# Side-Chain Substitutions in a Minibinder for a DUF302 Protein

The target is a DUF302 domain-containing protein from Roseisalinus antarcticus.

Target sequence: MKTLGIVAALLLPAGMAAAEGWTISDLGSEAEREICMNKAAATFSSFAMKQGIEEVVGQSEWTVAGYDLRGSGIDSIIICPIEGGLVAPFLLTYSSDNDADARQIIHDRVVDAWNSQ

Starting binder: MKKKIKRQLKALFKDFEKLKEEGGEISKKHRRLIVVALEAKYVMIEAAYNGIEENQYSGDGVNASKLTDEEVDEKIEKYKKLVKKLLKEE

A model of the two together, with the target as the first chain:
């Protein structure tokens, strides 16, 4: 959290339980939005199968979200935006239950699942 | 740069509005993830503006799970205004 850590502190209410956080990574490039969206859906399906959890997924036109990836409190979303004639997907993982270490582990496992598709 | 930023953020805004019209519990969670993604992407944009490129960023979120639907809508509108301001300032 380099120079932007101060900005995050200004945007969050000060409190003893304000530990919700996020991790974001680029996922490379894809040729078309539909290919990226299908790969994102397959990513969360494969993740759920490998982790032995129920698949809970939300999908819209440009985004696919996977919920409760650790059973509760950790969610991810893959976004498939167009960039220069290609699609430049990125992954955000959000921890609502104050466990940044688990967030990083889950984020990395989603990336691994994405890269296996 | 400005067209690239607009396209990346446009996807998030479009899906937020679509999800808001659909409603439901999954939609509520999805819209909150979009808010977090907008904040995180703005962090990446500011870093790039300062000449910093990283493969991964992390940050403290806006406690999105604790926001009311009204607060979520307010944050979306603030990000829409911020993006419009960035695009106008060339």
């Amino acid at each position: 959290m380099k120079t932007l850590g101060i900005v995050a502190a200004l945007l969050l209410p000060a409190g003893m339980a304000a530990a919700e956080g996020w991790t974001i990574s680029d996922l490379g490039s894809e040729a078309e939005r539909e290919i990226c969206m299908n790969k994102a859906a397959a990513t969360f399906s494969s993740f759920a199968m490998k982790q032995g959890i129920e698949e809970v997924v939300g999908q819209s036109e440009w985004t696919v979200a996977g919920y409760d990836l650790r059973g509760s409190g950790i969610d991810s979303i893959i976004i498939c935006p167009i960039e220069g004639g290609l699609v430049a997907p990125f992954l955000l993982t959000y921890s609502s239950d104050n466990d940044a270490d688990a967030r990083q582990i889950i984020h990395d496992r989603v990336v691994d699942a994405w890269n296996s598709q | 740069m400005k067209k690239k930023i607009k396209r990346q953020l446009k996807a998030l805004f479009k899906d937020f509005e679509k999800l808001k019209e659909e409603g439901g519990e999954i939609s509520k969670k999805h819209r909150r993830l979009i808010v977090v993604a907008l904040e995180a992407k703005y962090v990446m944009i500011e870093a790039a503006y300062n000449g910093i490129e990283e493969n991964q960023y992390s940050g403290d979120g806006v406690n999105a799970s604790k926001l009311t639907d009204e607060e979520v809508d307010e944050k979306i509108e603030k990000y829409k205004k911020l993006v419009k301001k960035l695009l106008k300032e060339e």

All structures and outcomes here were predicted by computation at the binding interface, not measured.

## Trial 1: Glu54→Phe and Tyr57→Glu

The binder's loop residue Glu54 had no lasting target contact, while its strand residue Tyr57 lay against target Trp22 and paired backbones with target Ile24. Predicted binding was essentially unchanged, and the starting design remained the template for further substitutions. Phe54 found no partner, and Glu57 kept both interactions, suggesting that the aromatic ring was dispensable.

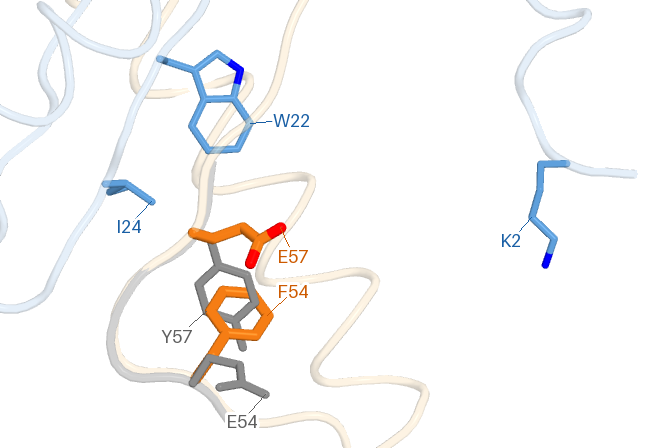
Tyr57→Glu and Glu54→Phe near target Trp22 and Ile24, with old side chains gray, new ones orange and target residues blue. In every panel, a dashed line is a polar contact in that particular model; the discussion ignores those that don't recur across predictions.

## Trial 2: Ile26→Tyr and Ala40→Met

In the binder's second helix, Ile26 touched target Tyr67, and Ala40 faced target Trp22 and Ile24. The modelled interface deteriorated sharply. Tyr26 added contact with target Val56 and Met40 with target Leu92, but binder Val43 left Trp22. Either larger side chain may have crowded the helix against the target.

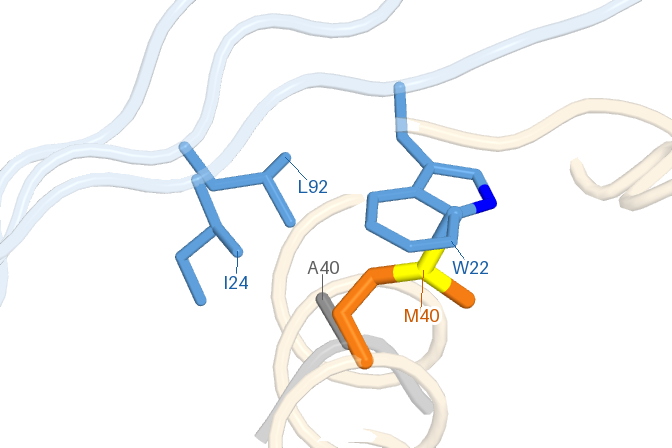
Ala40→Met beside target Trp22, Ile24 and Leu92.

## Trial 3: Gln8→Leu and Lys66→Leu

Gln8, in the binder's first helix, rested on target Pro81; its loop residue Lys66 only grazed target Glu20. The variant ranked worse. Leu8 reached target Phe90 and Leu66 stayed peripheral, while binder Asp15 lost a hydrogen bond to target Thr63. The added hydrophobic contact may have come at the cost of the first helix's alignment.

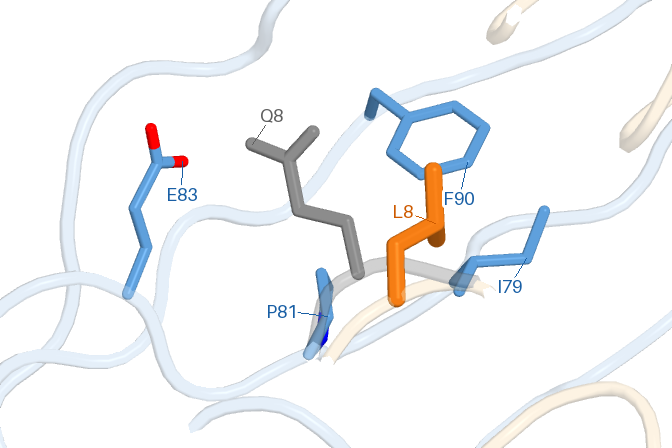
Gln8→Leu among target Ile79, Pro81, Glu83 and Phe90.

## Trial 4: Ile26→Leu and Lys29→Arg

Both second-helix residues of the binder leaned on target Tyr67, and Lys29 formed a salt bridge with target Asp68. Predicted binding improved, and this design became the template. Leu26 kept the ring contact and gained a backbone hydrogen bond to Tyr67, while Arg29 bridged target Asp75 as well as Asp68. Arginine's broad guanidinium group plausibly suited this acidic patch, although either substitution could have supplied the gain.

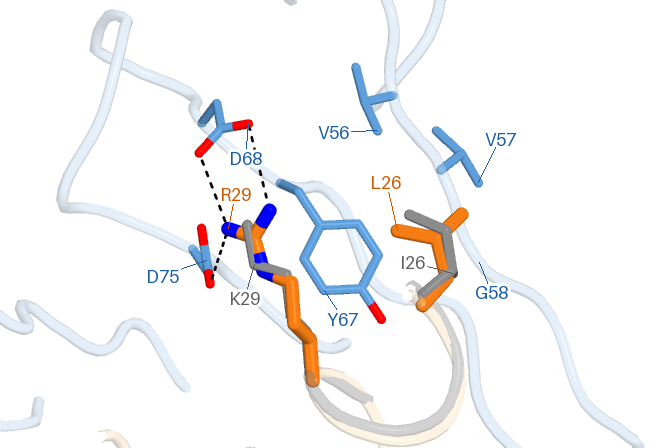
Lys29→Arg and Ile26→Leu around target Tyr67, Asp68 and Asp75.

## Trial 5: Arg7→Lys and Leu12→Phe

On the binder's first helix, Arg7 skimmed the target loop from Pro81 to Glu83, and Leu12 sat against target Ile79. Together, the substitutions were predicted to diminish binding greatly. Lys7 met Glu83 and Phe12 extended to target Phe90, but binder Gln8 lost Pro81 and Phe90, and binder Ala11 lost target Trp62. The bulkier ring may have displaced its neighbours.

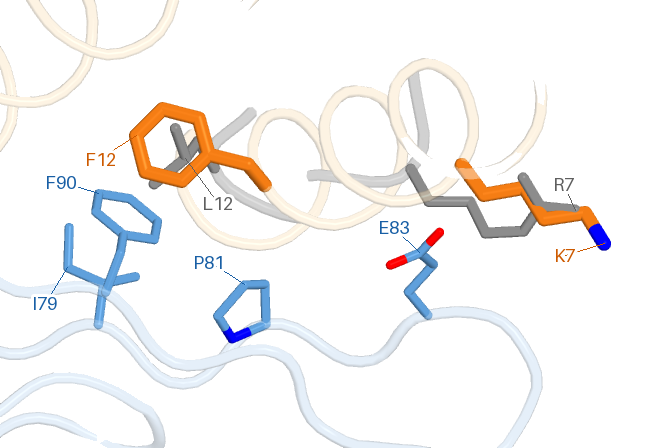
Leu12→Phe and Arg7→Lys near target Ile79, Pro81, Glu83 and Phe90, with the old binder superimposed on the new pose.

## Trial 6: Leu19→Ala and Lys41→Leu

The binder's Leu19, in the first helix, covered target Ser60, while Lys41, in the second, lay across target Ile24 and Phe90. This design ranked worse than the template. Leu41 retained both hydrophobic partners, but Ala19 no longer reached the target, and binder Leu26 lost its backbone bond to target Tyr67. Uncovering Ser60 may have loosened this edge of the interface.

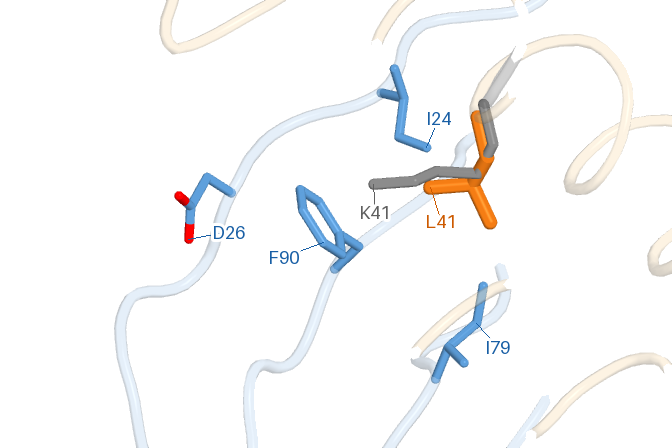
Lys41→Leu near target Ile24, Asp26, Ile79 and Phe90.

## Trial 7: Asn55→His and Ser65→Gly

In the binder's loops, Asn55 brushed target residues Ile24 to Asp26, and Ser65 hydrogen-bonded to target Glu20 and Tyr94. The ranking hardly moved, so the template stood. His55 settled against target Ser25 and Asp26, whereas Gly65 kept only its backbone bond to Glu20. The gain and loss may have cancelled, or both may have mattered little.

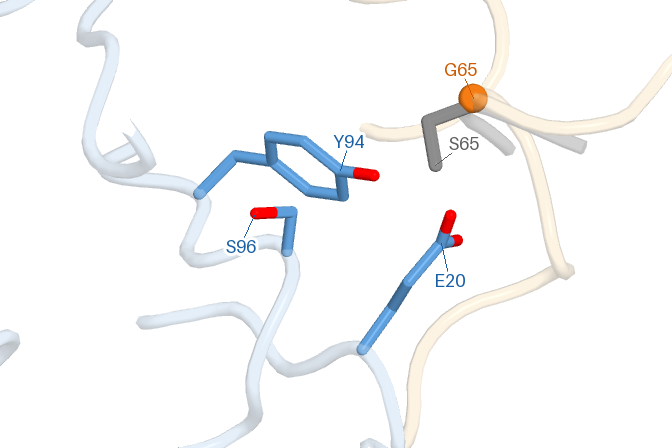
Ser65→Gly near target Glu20, Tyr94 and Ser96.

## Trial 8: Gln8→Thr and Leu19→Arg

Along the binder's first helix, Gln8 contacted target Pro81 and Phe90, and Leu19 contacted target Ser60. Predicted binding was severely reduced. The binder shifted, with Thr8 hydrogen-bonding to target Glu83 and Arg19 lying against target Trp62, while binder Ala11 and Leu12 lost their hydrophobic partners. The new polar contact apparently could not replace that packing.

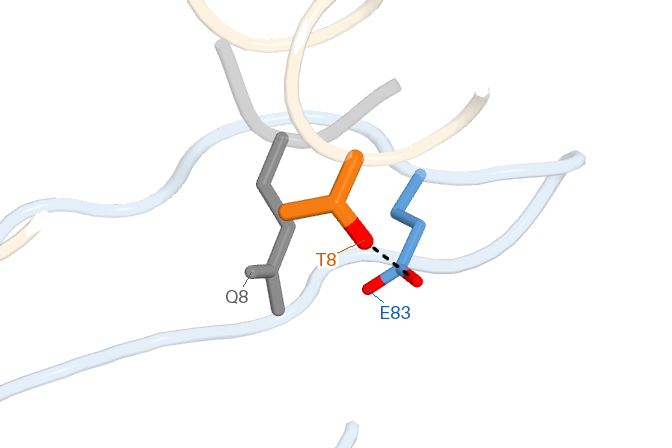
Gln8→Thr beside target Glu83, with the old binder superimposed on the new pose.

## Trial 9: Ala11→Arg and Ala37→Trp

The binder's Ala11 nestled against target Trp62 and Pro81, while Ala37, on the second helix, only just reached target Leu92. The modelled interface deteriorated. Arg11 exchanged Pro81 for target Ile82, and Trp37 spread over target Ile24, Ile79, Phe90 and Leu92. Binder Asp15, however, lost its hydrogen bonds to target Thr63, suggesting that the added bulk disturbed a precise polar fit.

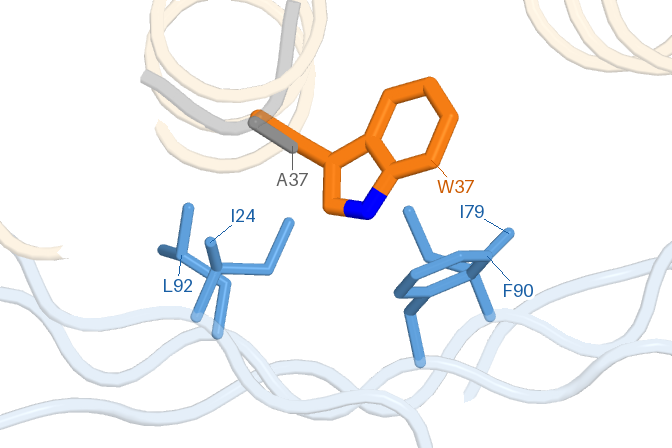
Ala37→Trp among target Ile24, Ile79, Phe90 and Leu92.

## Trial 10: Asp15→Asn and His30→Glu

The binder's Asp15 hydrogen-bonded to target Ser60 and Thr63 and to the backbone from Glu61 to Thr63. Its second-helix His30 also bonded to Thr63 and lay along target Gly58, Gln59 and Ala65. The pair was predicted to diminish binding. Asn15 retained only contact with target Trp62, and Glu30 scarcely engaged the target. A carboxylate accepts backbone hydrogen bonds more readily than an amide does, which may explain part of the loss.

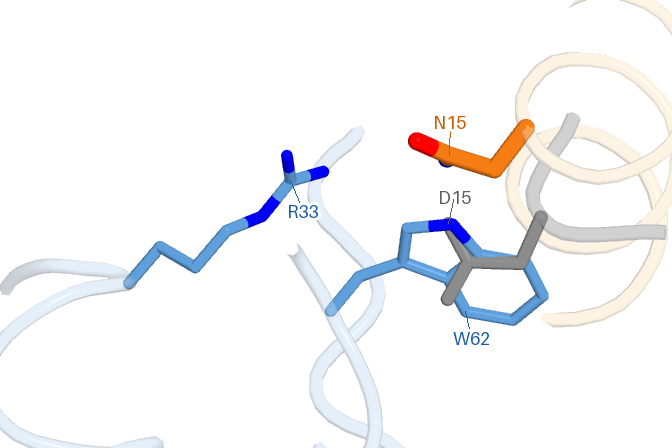
Asp15→Asn with target Arg33 and Trp62, the old binder superimposed on the new pose.

## Trial 11: Arg7→Leu and Ala40→Phe

The binder's Arg7 lay at the fringe of target Pro81 to Glu83, and its Ala40 sat against target Trp22 and Ile24. The result ranked worse. Leu7 engaged that loop more fully, along with target Trp62 and Leu86, but Phe40 gained no partner and binder Met44 lost Ile24. As in trial 2, enlarging position 40 coincided with a neighbour losing contact, hinting at limited room.

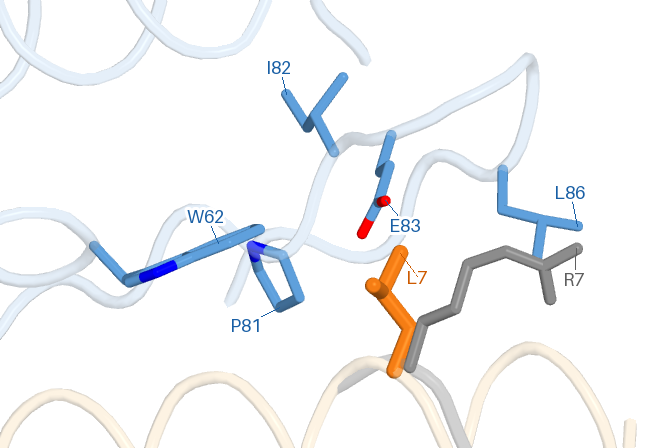
Arg7→Leu among target Trp62, Pro81, Ile82, Glu83 and Leu86.

## Trial 12: Arg7→Lys and Val43→Tyr

Binder Arg7 made only glancing contact around target Glu83, and Val43, on the second helix, touched target Trp22. Predicted binding stayed level, and neither substitution was kept. Lys7 met Glu83, and Tyr43 still touched Trp22, apparently with room to spare. Lysine's tolerance here cast suspicion on Phe12 in trial 5, though that substitution was never tested alone.

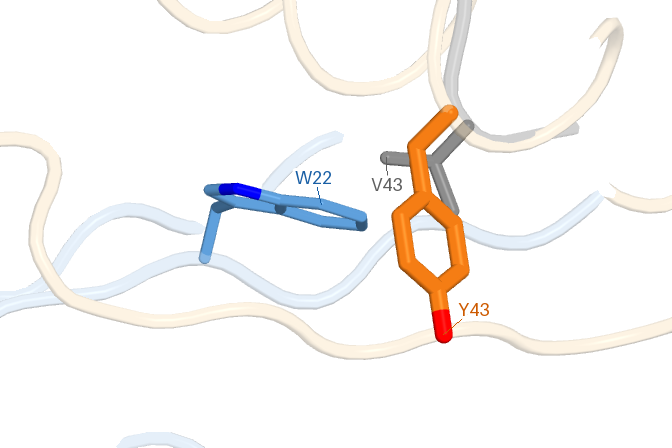
Val43→Tyr beside target Trp22.

## Trial 13: Tyr57→Met and Ala64→Ser

The binder's Tyr57 lay against target Trp22, while its loop residue Ala64 touched target Tyr94 and made a backbone bond to target Glu20. The modelled interface was neither better nor worse, and the template was retained. Met57 gave up Trp22 but still paired backbones with target Ile24, and Ser64 largely disengaged. As in trial 1, the backbone at position 57 seemed more important than the side chain.

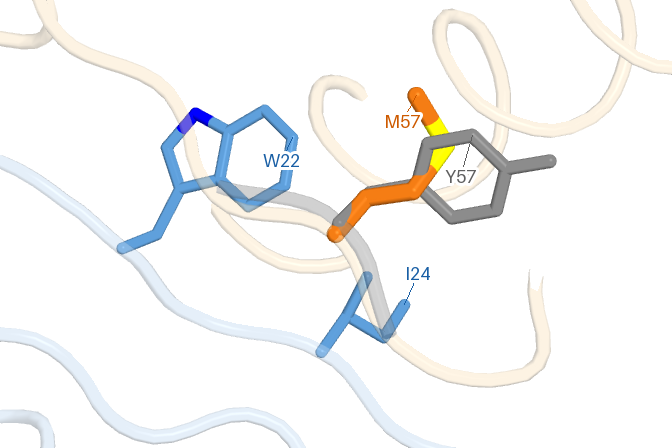
Tyr57→Met near target Trp22 and Ile24.

## Trial 14: Val43→Ile and Ser58→Lys

Binder Val43 rested on target Trp22, and Ser58, on the binder's strand, hydrogen-bonded to target Thr23. Predicted binding was about the same, leaving the template in place. Ile43 preserved its contact, while Lys58 lay along Thr23 and bonded to target Gln104 instead. Trading one hydrogen bond for another probably offered little net benefit.

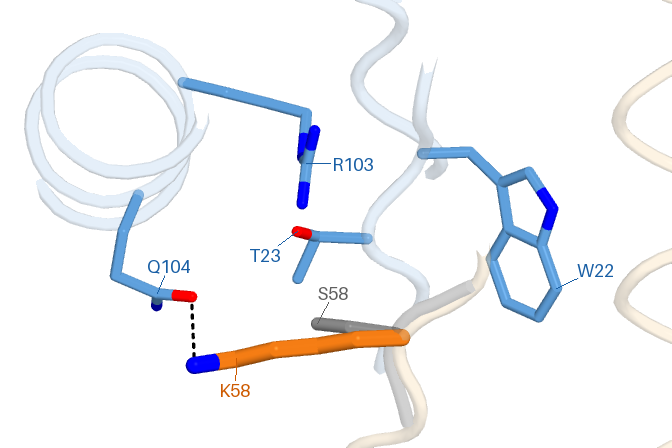
Ser58→Lys near target Trp22, Thr23, Arg103 and Gln104.

## Trial 15: Lys4→Met and Lys41→Leu

Near the start of the binder's first helix, Lys4 grazed target Ala88; on the second, Lys41 contacted target Ile24 and Phe90. The pair was predicted to boost binding and was carried into a new template. Met4 lay against Ala88 and Phe90, and Leu41 kept Ile24. Binder Met44 also gained Phe90, and binder Gln8 gained target Ile79. Replacing charges with nonpolar groups probably suited this hydrophobic surface, although trial 6 showed that Leu41 did not guarantee a gain.

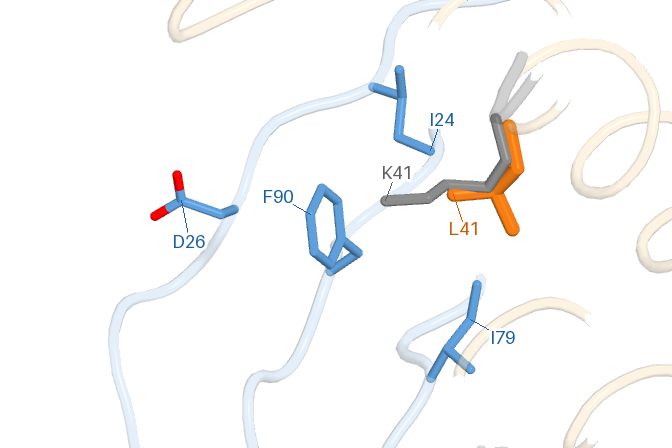
Lys41→Leu beside target Ile24, Asp26, Ile79 and Phe90.

## Trial 16: Leu12→Arg and Gln56→Met

The binder's Leu12 contacted target Ile79, and its strand residue Gln56 lay over target Thr23 and Ser25 while hydrogen-bonding to target Gln104. The variant ranked far worse. The binder moved, Arg12 abandoned Ile79 and formed a salt bridge with target Asp26, and binder Met4 lost Ala88 and Phe90 of the target. Met56 kept only Thr23. Like phenylalanine earlier, arginine may have been too large for the seat occupied by Leu12.

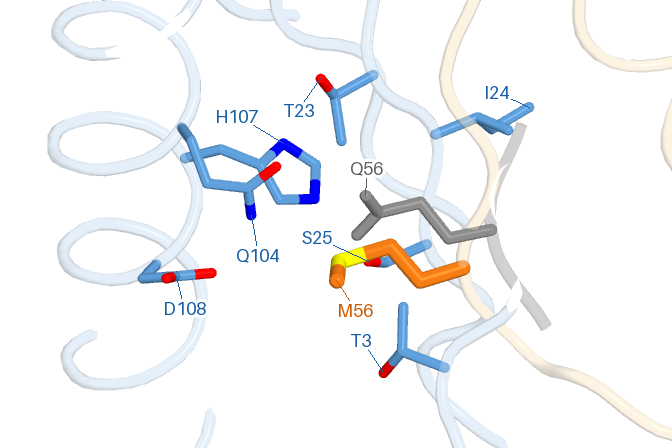
Gln56→Met near target Thr23, Ser25, Gln104 and His107.

## Trial 17: His30→Phe and Asp60→Gly

Binder His30 lay against target Gln59 and Ala65 and hydrogen-bonded to target Thr63; Asp60, on the binder's strand, skirted target Glu20 to Trp22. Predicted binding was reduced. Gly60 remained marginal, while Phe30 touched a broader surface, including target Ile77, which binder Leu33 lost. Phenylalanine could not bond to Thr63, and Glu30 had not done so either, suggesting a need for histidine's polar ring.

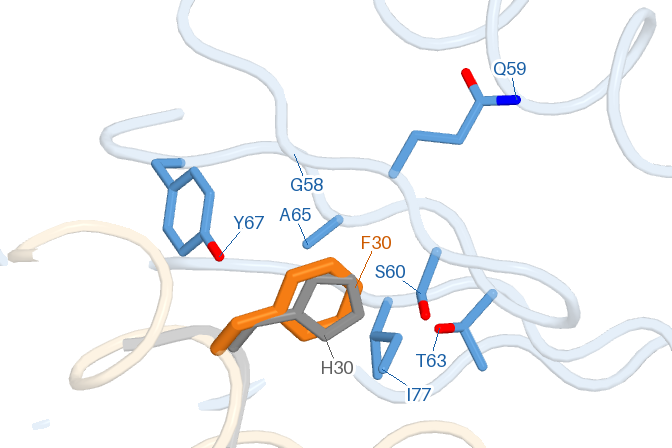
His30→Phe among target Gln59, Thr63, Ala65, Tyr67 and Ile77.

## Trial 18: Asp15→Glu and Glu39→Asp

The binder's Asp15 held its hydrogen-bond network with target Ser60 to Thr63, while Glu39, on the second helix, brushed target Trp22. The modelled interface deteriorated markedly. Asp39 made no lasting contact. Glu15 kept much of the network but lost Thr63 and lay near the like-charged target Glu61, and binder Leu19 left Ser60. Together with trial 10, this suggested that position 15 needed aspartate's length as well as its charge.

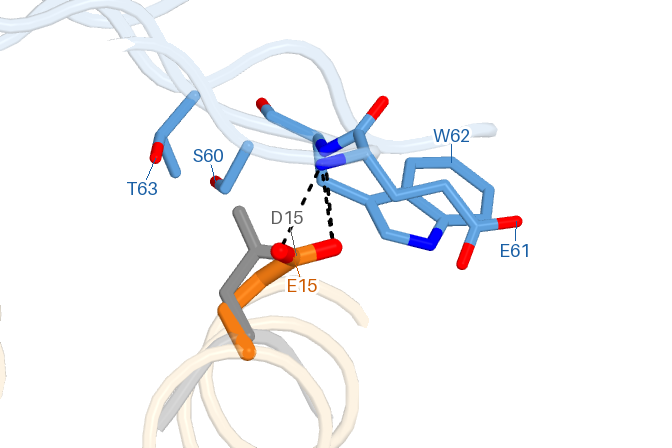
Asp15→Glu beside target Ser60, Glu61, Trp62 and Thr63.

## What the target wants from a binder

The best design was that of trial 15, which carried Lys4→Met, Ile26→Leu, Lys29→Arg and Lys41→Leu. It ranked better than the start, and its interface was predicted with confidence.

Final binder: MKKMIKRQLKALFKDFEKLKEEGGELSKRHRRLIVVALEALYVMIEAAYNGIEENQYSGDGVNASKLTDEEVDEKIEKYKKLVKKLLKEE

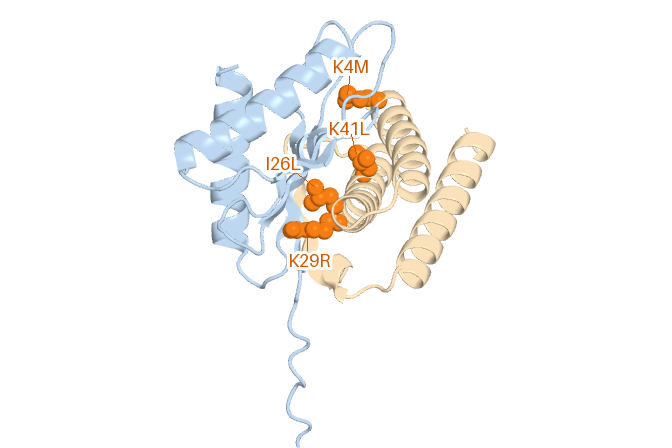
The final complex, with the target pale blue, the binder pale orange and the side chains that differ from the start as orange spheres.

Because substitutions came in pairs, preferences at single positions remain inferences. The predictions favored a short carboxylate at binder position 15, facing the target's Ser60 to Thr63 turn, with histidine at 30 also bonding to Thr63 and leucine at 19 covering Ser60. They favored leucine at 26 against target Tyr67 and arginine at 29 beside target Asp68 and Asp75.

On the target's hydrophobic face, the predictions favored moderately sized nonpolar side chains: binder Met4 and Met44 at Phe90, Leu12 at Ile79 and Leu41 at Ile24, alongside Gln8. Binder Leu33 and Val36, never varied, covered the region around target Tyr94. The binder's strand paired with target Glu20, Trp22 and Ile24 through its backbone, and tolerated side-chain changes at 57 and 58.

The predictions argued against enlarging binder Ala11, Leu12, Ala37 or Ala40, and against replacing Gln8, Asp15, Leu19 or His30 with the residues tried. Added contact tended to be a poor bargain when neighbouring residues lost their packing or the hydrogen bonds to target Thr63 gave way.